User: My target is the bacterial enzyme 7,8-dihydroneopterin aldolase, and my binder is a nanobody.

Target sequence: MDKVFIRGLEVLTTIGVYEWEKGIRQKLCFDLEMGFDNRPAAATDDINLALDYATLSRKICDHASSKVVELVETMAEQVAMLILADERVQWVKVTLTKPGAVPNAAGVGVEILRHRTPAASAC

Starting nanobody: QVQLQESGGGLVQPGGSLRLSCAASGSSFSSSFLGWYRQAPGKQRELVAAIGSGGGTDYADSVKGRFTISRDNAKNTVYLQMNSLKPEDTAVYYCTALVTSDGYMYWGQGTQVTVSS

The two are predicted to dock like this:
């Protein structure tokens, strides 16, 4: 399966459970990989058959900046749900990093893999 | 595996209300992120409302203040209360469960909502 990716998508938002986190805006970094068949768009040079990663990036940024969410785990699931609205996306890997959240680490975060449909049962 | 069955769709006048229900069977409902998506003719499917396992809700801007998502874990059911319906809300509405323990999104077959005078 081909994939489309968005790397280093940065958003400033309020996130976290601690009091000091509520008084500042923190950077979140998204790295996204999406299972998507690029062949129809490539064969026809038709933008309507491609994944519109520009619009998708804007939706993710709007979501992340407009919500007050305490956990990166929750944000990652919400972003996965937004991406999987496009029925042509078969799976998404969301890597969400919160830089500077732990003094001795460059960043901490989560990485989740979500699929549009379950694998068919063998039997 | 989770199986989802939507109900409550139909024809309604502008300004009217409908309540969609989605009954789940199979594995872990209570740990899932639940959602309602819709797809209007000629448009891409969009996330309308979502509710997390802890009850936190999220809505598309186009439906905020008019739609309410809720869940009843005892009945394995998710609801979408749709008030102040507009013609632009006309779509097939799909119930979903993102089951975080297996990493799969499960989909219902969809229910038609038509808002027309």
């Amino acid at each position: 399966m081909d994939k489309v990716f968005i790397r280093g998508l940065e958003v400033l938002t309020t996130i976290g459970v601690y009091e000091w986190e509520k008084g500042i805006r923190q950077k979140l970094c998204f790295d996204l990989e999406m299972g998507f068949d690029n062949r129809p768009a490539a064969a026809t040079d038709d933008i309507n058959l491609a994944l519109d990663y520009a619009t998708l990036s804007r939706k993710i940024c709007d979501h992340a900046s407009s919500k007050v969410v305490e956990l990166v785990e929750t944000m990652a699931e919400q972003v996965a749900m937004l991406i999987l609205a496009d029925e042509r996306v078969q799976w998404v890997k969301v890597t969400l990093t919160k830089p500077g959240a732990v003094p001795n680490a460059a960043g901490v975060g989560v990485e989740i893999l979500r699929h549009r449909t379950p694998a068919a049962s063998a039997c | 595996q989770v199986q989802l069955q939507e109900s409550g769709g139909g024809l309604v006048q502008p300004g009217g209300s409908l309540r969609l229900s989605c009954a789940a069977s199979g594995s872990s409902f209570s740990s899932s992120f639940l959602g309602w998506y819709r797809q209007a003719p000629g448009k891409q499917r969009e996330l309308v409302a979502a509710i997390g396992s802890g009850g936190g809700t999220d809505y598309a801007d186009s439906v905020k203040g008019r739609f309410t998502i809720s869940r009843d874990n005892a009945k394995n059911t998710v609801y979408l209360q749709m008030n102040s319906l507009k013609p632009e809300d006309t779509a097939v509405y799909y119930c979903t469960a993102l089951v975080t323990s297996d990493g799969y999104m499960y989909w219902g077959q969809g229910t038609q909502v038509t808002v027309s005078s």

Where on the target does it sit?

Advisor: It lies across a helical face carrying target residues E77, Q78, M81, L82, L84 and A85, and along the strand and loop from R114 to P118. The binder's F33, Y37, L47 and A50 gather around target M81, its CDR3 makes backbone hydrogen bonds with target H115, and its D58 forms a salt bridge with target K67. Numbering is sequential along each chain, with no antibody scheme. All the structures and outcomes here are computed rather than measured.

User: Would the binder's M105L variant bind less well than the starting design?

Advisor: No, it is predicted to bind better, and it becomes the working design. In CDR3, methionine rests against target M81, L84 and R116. Leucine keeps only L84 of these, but retains the backbone bond to target H115 and adds backbone bonds to T117. Elsewhere, binder D58 trades target H63 for Q78, Y59 gains a hydrogen bond to target K67, and W107 loses one to target R116. The shorter, less flexible side chain may help the loop settle.

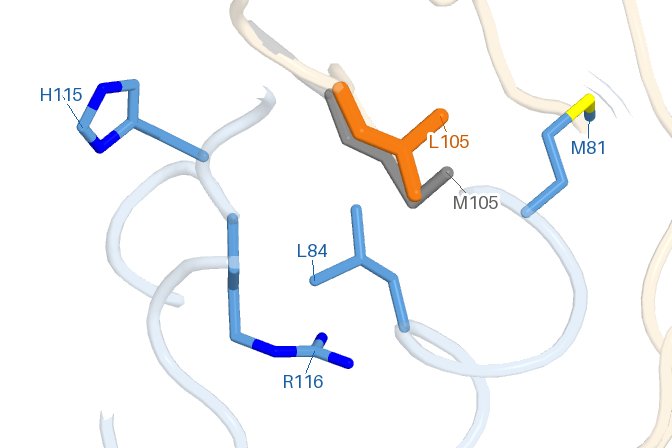
M105L is shown with the old side chain in gray, the new one in orange, and target M81, L84, H115 and R116 in blue. Only one of the repeated predictions is pictured each time, with dashes for its possible hydrogen bonds; some don't hold up in repeat predictions, and the text doesn't count them.

User: Is L105N a poorer binder than the working design?

Advisor: Yes, a far poorer one in the prediction, with no reliable placement on the target. Asparagine is close to leucine in size, but its polar amide probably makes a bad partner for the hydrocarbon side chain of target L84.

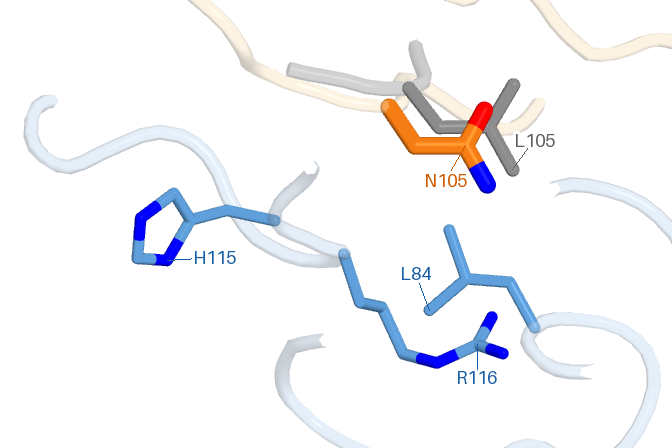
L105N is shown with target L84, H115 and R116.

User: Is L105Q likely to hurt the interaction?

Advisor: Yes, it is expected to hurt badly. Leucine's contact with target L84 gives way to an uncertain complex. Glutamine has roughly the reach of the original methionine, which suggests that polarity is the problem for both amides.

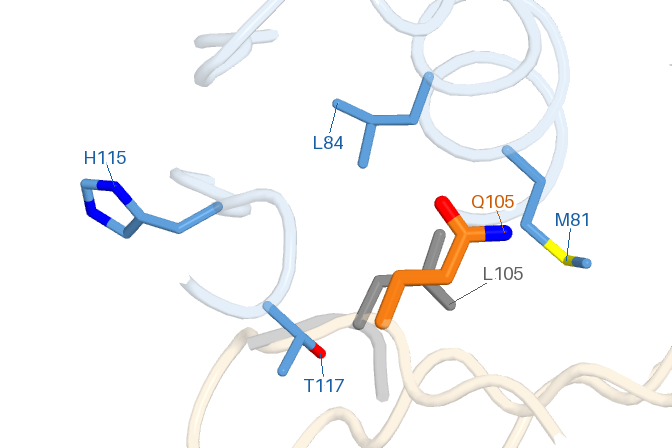
L105Q appears beside target M81, L84, H115 and T117.

User: Is A50L expected to keep, gain or lose binding?

Advisor: It is expected to keep about the same binding, so alanine stays. At this CDR2 position, alanine touches target M81, and leucine reaches Q78 as well. Binder L98 gains contact with M81, while D58 moves from target Q78 to H63 and Y59 loses its bond to target K67. There seems to be room for leucine, but the gains and losses may cancel.

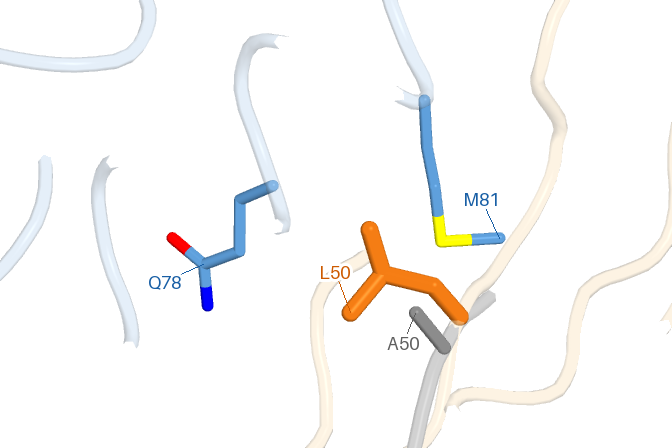
A50L is shown with target Q78 and M81.

User: Is binding preserved, improved or reduced following L98Y+G103N?

Advisor: Predicted binding is greatly reduced. In the working design's CDR3, L98 lies against target R114 and G103 pairs its backbone with target H115. The variant has no dependable bound structure. Either larger side chain could crowd the strand, but their effects cannot be separated.

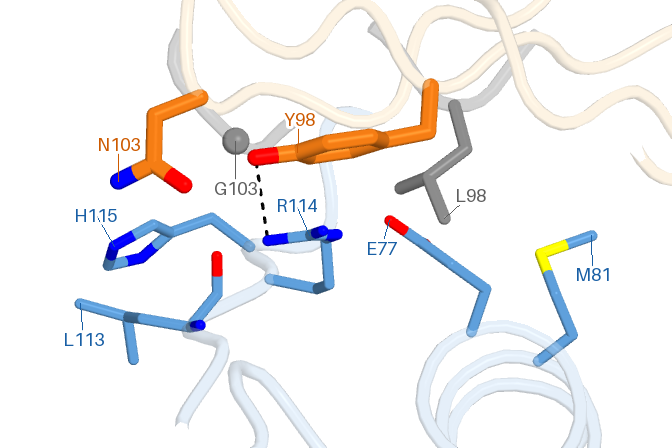
L98Y+G103N is shown with target E77, M81, L113, R114 and H115.

User: Would F33P+L105I bind less well than the working design?

Advisor: Yes, far less well according to the model, which cannot place it with confidence. Beforehand, F33 in CDR1 touches target E77 and L105 touches target L84. Proline removes a ring that meets the helix and constrains the backbone, while isoleucine branches closer to the backbone than leucine. Either edit could be responsible.

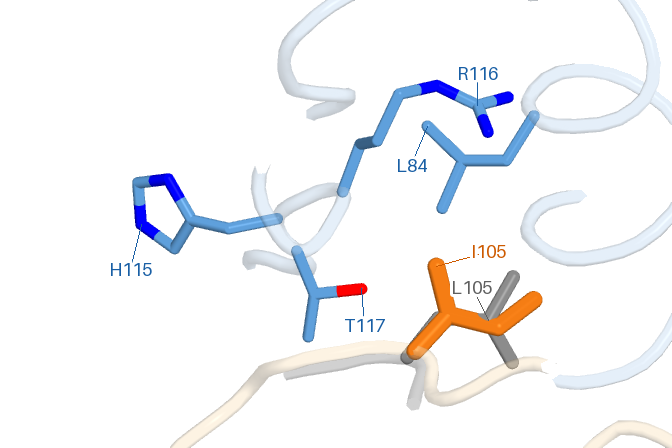
L105I is shown with target L84, H115, R116 and T117.

User: Is L34T a poorer binder?

Advisor: Yes, it is predicted to be much poorer, and its position on the target is unresolved. L34, in CDR1, only grazes target M81, so contacts explain little. This position usually points into a nanobody's core, where a smaller, polar residue could weaken support for the binding face.

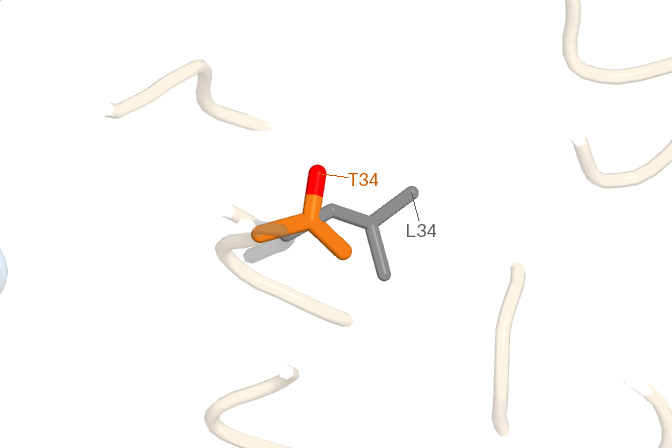
L34T is shown with no target residue close enough to draw.

User: Is L34V likely to hurt the interaction?

Advisor: Yes, the prediction is worse, though less severely than with threonine. Valine, like leucine, hardly reaches target M81. Binder F33 gains target T74 and L98 gains M81, while D58 loses target Q78, none of which clearly explains the decline. Valine may preserve the core's hydrophobic character while underfilling it.

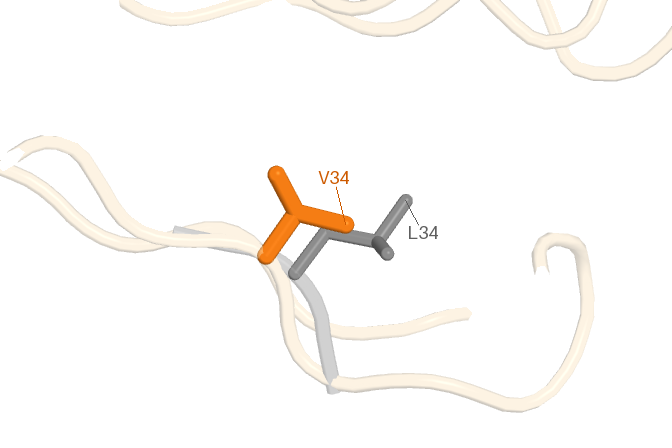
L34V is shown without target residues, as none lies near enough.

User: Should Y106G keep, gain or lose binding?

Advisor: It is expected to lose a great deal. Y106 in CDR3 rests on target T117, and with glycine no convincing complex emerges. Removing the ring takes away that contact and may loosen the backbone next to binder L105.

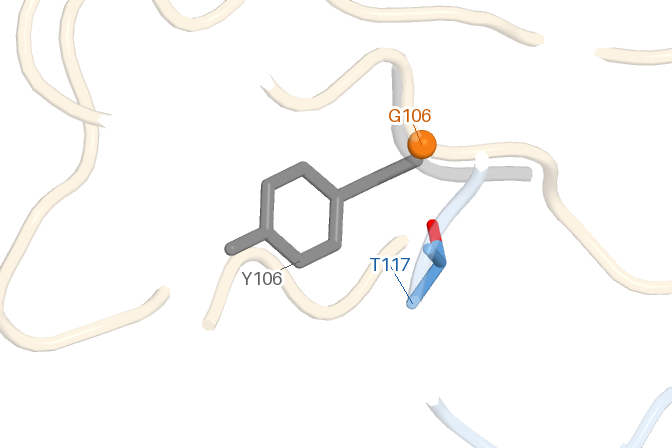
Y106G appears beside target T117.

User: Is binding preserved, improved or reduced following L105Y?

Advisor: Modelled binding is sharply reduced, and the new contacts cannot be trusted. Tyrosine's rigid ring and hydroxyl probably do not fit where leucine meets target L84. Together with the amides, this points to a site suited to a medium-sized, nonpolar side chain.

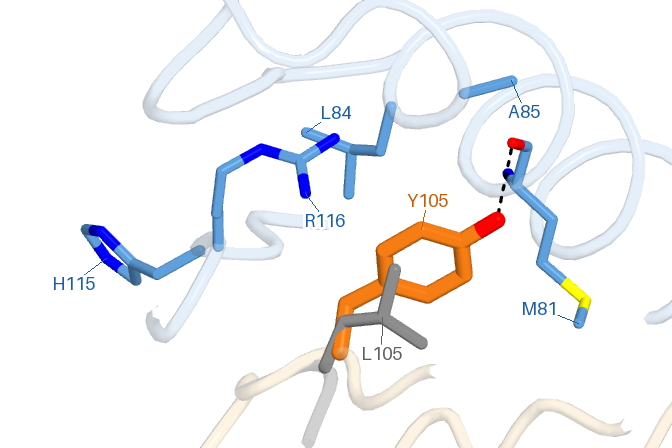
L105Y is shown with target M81, L84, A85, H115 and R116.

User: Would Y59W+Y106N bind less well than the working design?

Advisor: Yes, it is predicted to bind far less well, with no settled arrangement. In the working design, Y59 in CDR2 has a backbone hydrogen bond with target K67, and Y106 touches target T117. Losing the ring at 106 would fit the glycine result, but the bulkier tryptophan may also contribute.

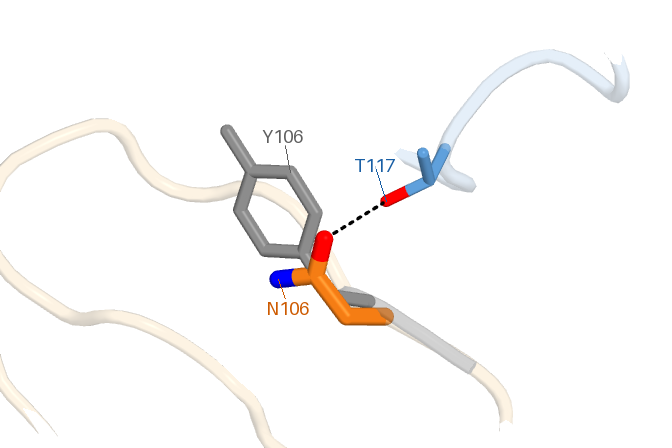
Y106N is shown with target T117.

User: Is L98E a poorer binder?

Advisor: Yes, far poorer by prediction, and no clear binding geometry remains. Leucine lies against target R114, so glutamate might seem to offer a salt bridge. However, target E77 and M81 are also close, and a negative charge beside an acid and a hydrophobic side chain plausibly costs more than it earns.

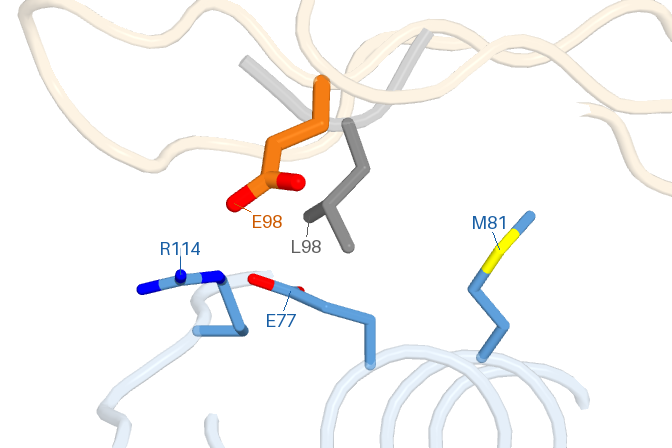
L98E is laid onto the earlier design's pose, with target E77, M81 and R114.

User: Is G56I+D102E likely to hurt the interaction?

Advisor: No, it is predicted to help, and both edits enter the working design. G56 in CDR2 has no lasting target contact, whereas isoleucine reaches target T74. Binder L98 also gains target M81. Neither acid at CDR3 position 102 holds a contact. The added nonpolar packing is a plausible explanation, but neither edit is tested alone.

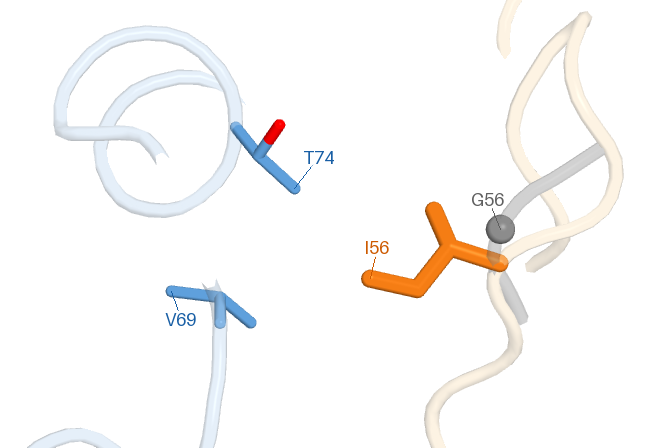
G56I is shown with target V69 and T74.

User: Is G103W expected to keep, gain or lose binding?

Advisor: It is expected to lose binding heavily. Glycine's backbone bonds to target H115, while the tryptophan variant has no reliable fit. The close approach to the strand may need glycine's small size or backbone freedom, which is also consistent with the variant containing G103N.

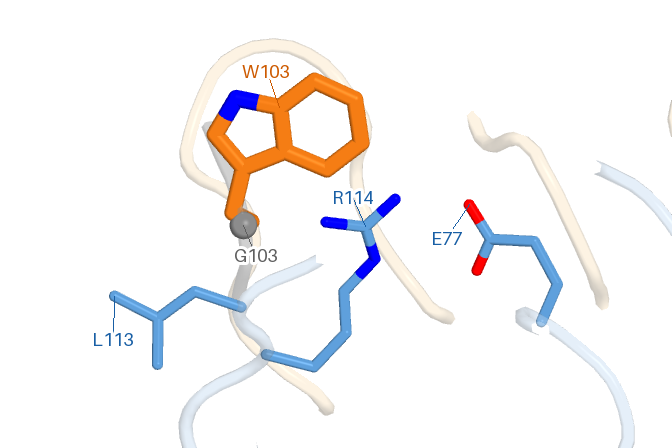
G103W appears with target E77, L113 and R114.

User: Is binding preserved, improved or reduced following F33W?

Advisor: It is predicted to be preserved, and the working design keeps phenylalanine. F33 now touches target E77 and M81, and tryptophan adds T74 and Q78. Covering those polar side chains may cost as much in displaced water as it returns in packing.

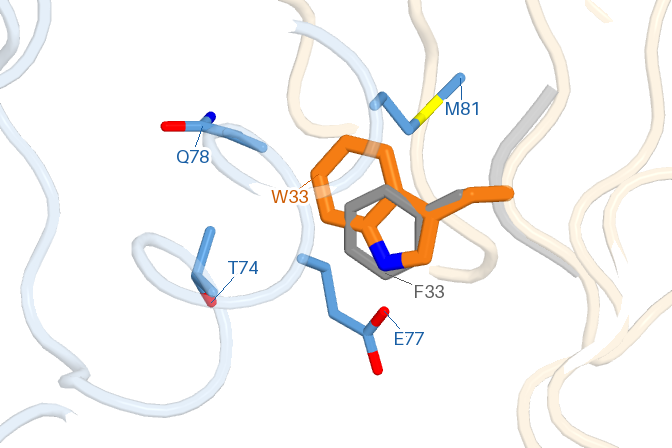
F33W is shown with target T74, E77, Q78 and M81.

User: Would S53P bind less well than the working design?

Advisor: No, it is modelled to bind better, and the edit is carried forward. Neither serine nor proline at this CDR2 position steadily touches the target. Farther away, binder Y104 and Y106 gain target P118, and L105 gains target R116 but loses its backbone bonds to T117. Binder R45 also loses its salt bridge with target E87. Proline may stiffen CDR2 in a useful shape, though no local contact explains the gain.

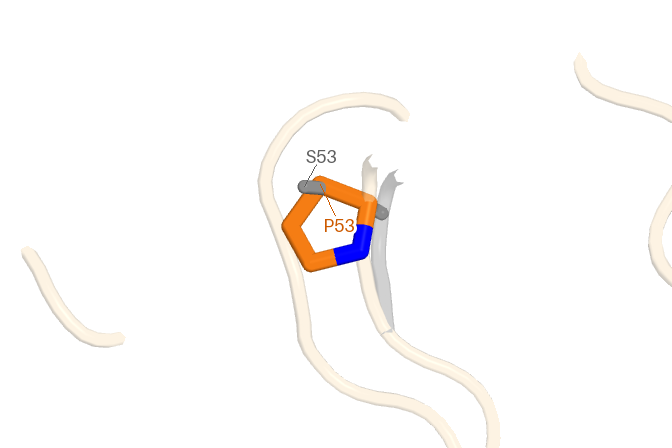
S53P is shown with no target residue within drawing distance.

User: Is L34F+A50R a poorer binder?

Advisor: Yes, it is predicted to be much poorer, with no credible docked structure. A50 sits against target M81, which L34 only brushes. Arginine would bring a long, charged side chain to that hydrophobic patch, and phenylalanine could strain the binder's core. Neither can be blamed alone.

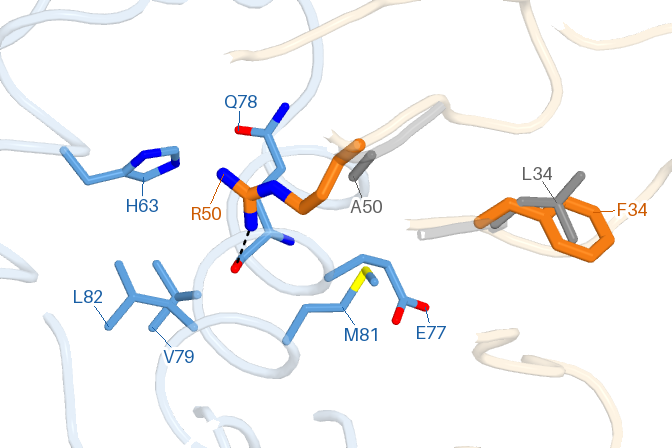
L34F+A50R is shown with target H63, E77, Q78, V79, M81 and L82.

User: Is D58Y likely to hurt the interaction?

Advisor: No, the predicted interaction stays about the same, so aspartate remains. In CDR2, it forms a salt bridge with target K67 and touches Q78. Tyrosine instead lies against target H63 and L82, so ring packing appears to compensate for the lost charge pair.

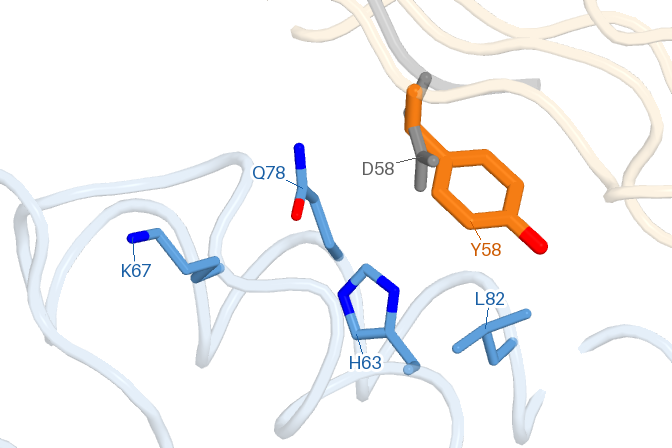
D58Y is shown with target H63, K67, Q78 and L82.

User: Which design comes out best overall?

Advisor: It is S53P+G56I+D102E+M105L, which is predicted to bind far better than the starting nanobody and has a confidently modelled interface.

Final sequence: QVQLQESGGGLVQPGGSLRLSCAASGSSFSSSFLGWYRQAPGKQRELVAAIGPGGITDYADSVKGRFTISRDNAKNTVYLQMNSLKPEDTAVYYCTALVTSEGYLYWGQGTQVTVSS

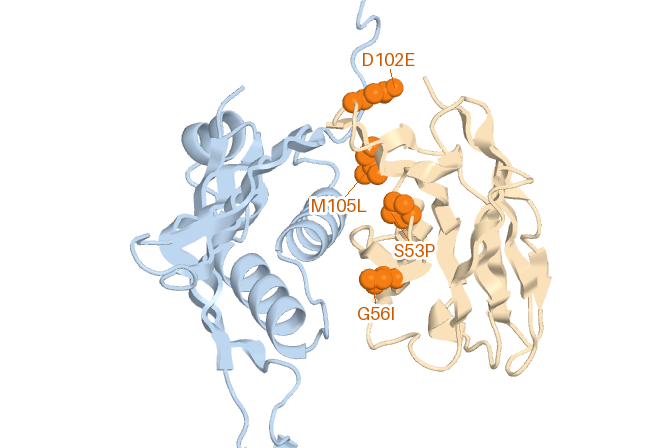
The whole final complex shows the target in pale blue, the binder in pale orange, and the side chains of S53P+G56I+D102E+M105L as orange spheres.

User: What does this target want from a binder?

Advisor: The predictions favor a largely hydrophobic cover for target M81, supplied by binder Y37, L47, A50 and L98, with Y37 also bonding to the M81 backbone. They also favor a CDR3 that follows the target strand, with glycine at 103 and leucine at 105 pairing their backbones with target H115, and that leucine resting on target L84. Aromatic binder residues extend the contact, with Y104 and Y106 against target P118 and W107 against target R116.

Around these, the predictions favor leucine at binder position 34 and proline at 53, probably for structural support. I56 and E102 are favored as a pair, although neither has a steady target contact in the final model. There is latitude for tryptophan at 33, leucine at 50 or tyrosine at 58, without a clear gain.

They argue against polar amides or tyrosine at 105, bulk at 103, a negative charge at 98, smaller residues at 34, and removing the ring at 106.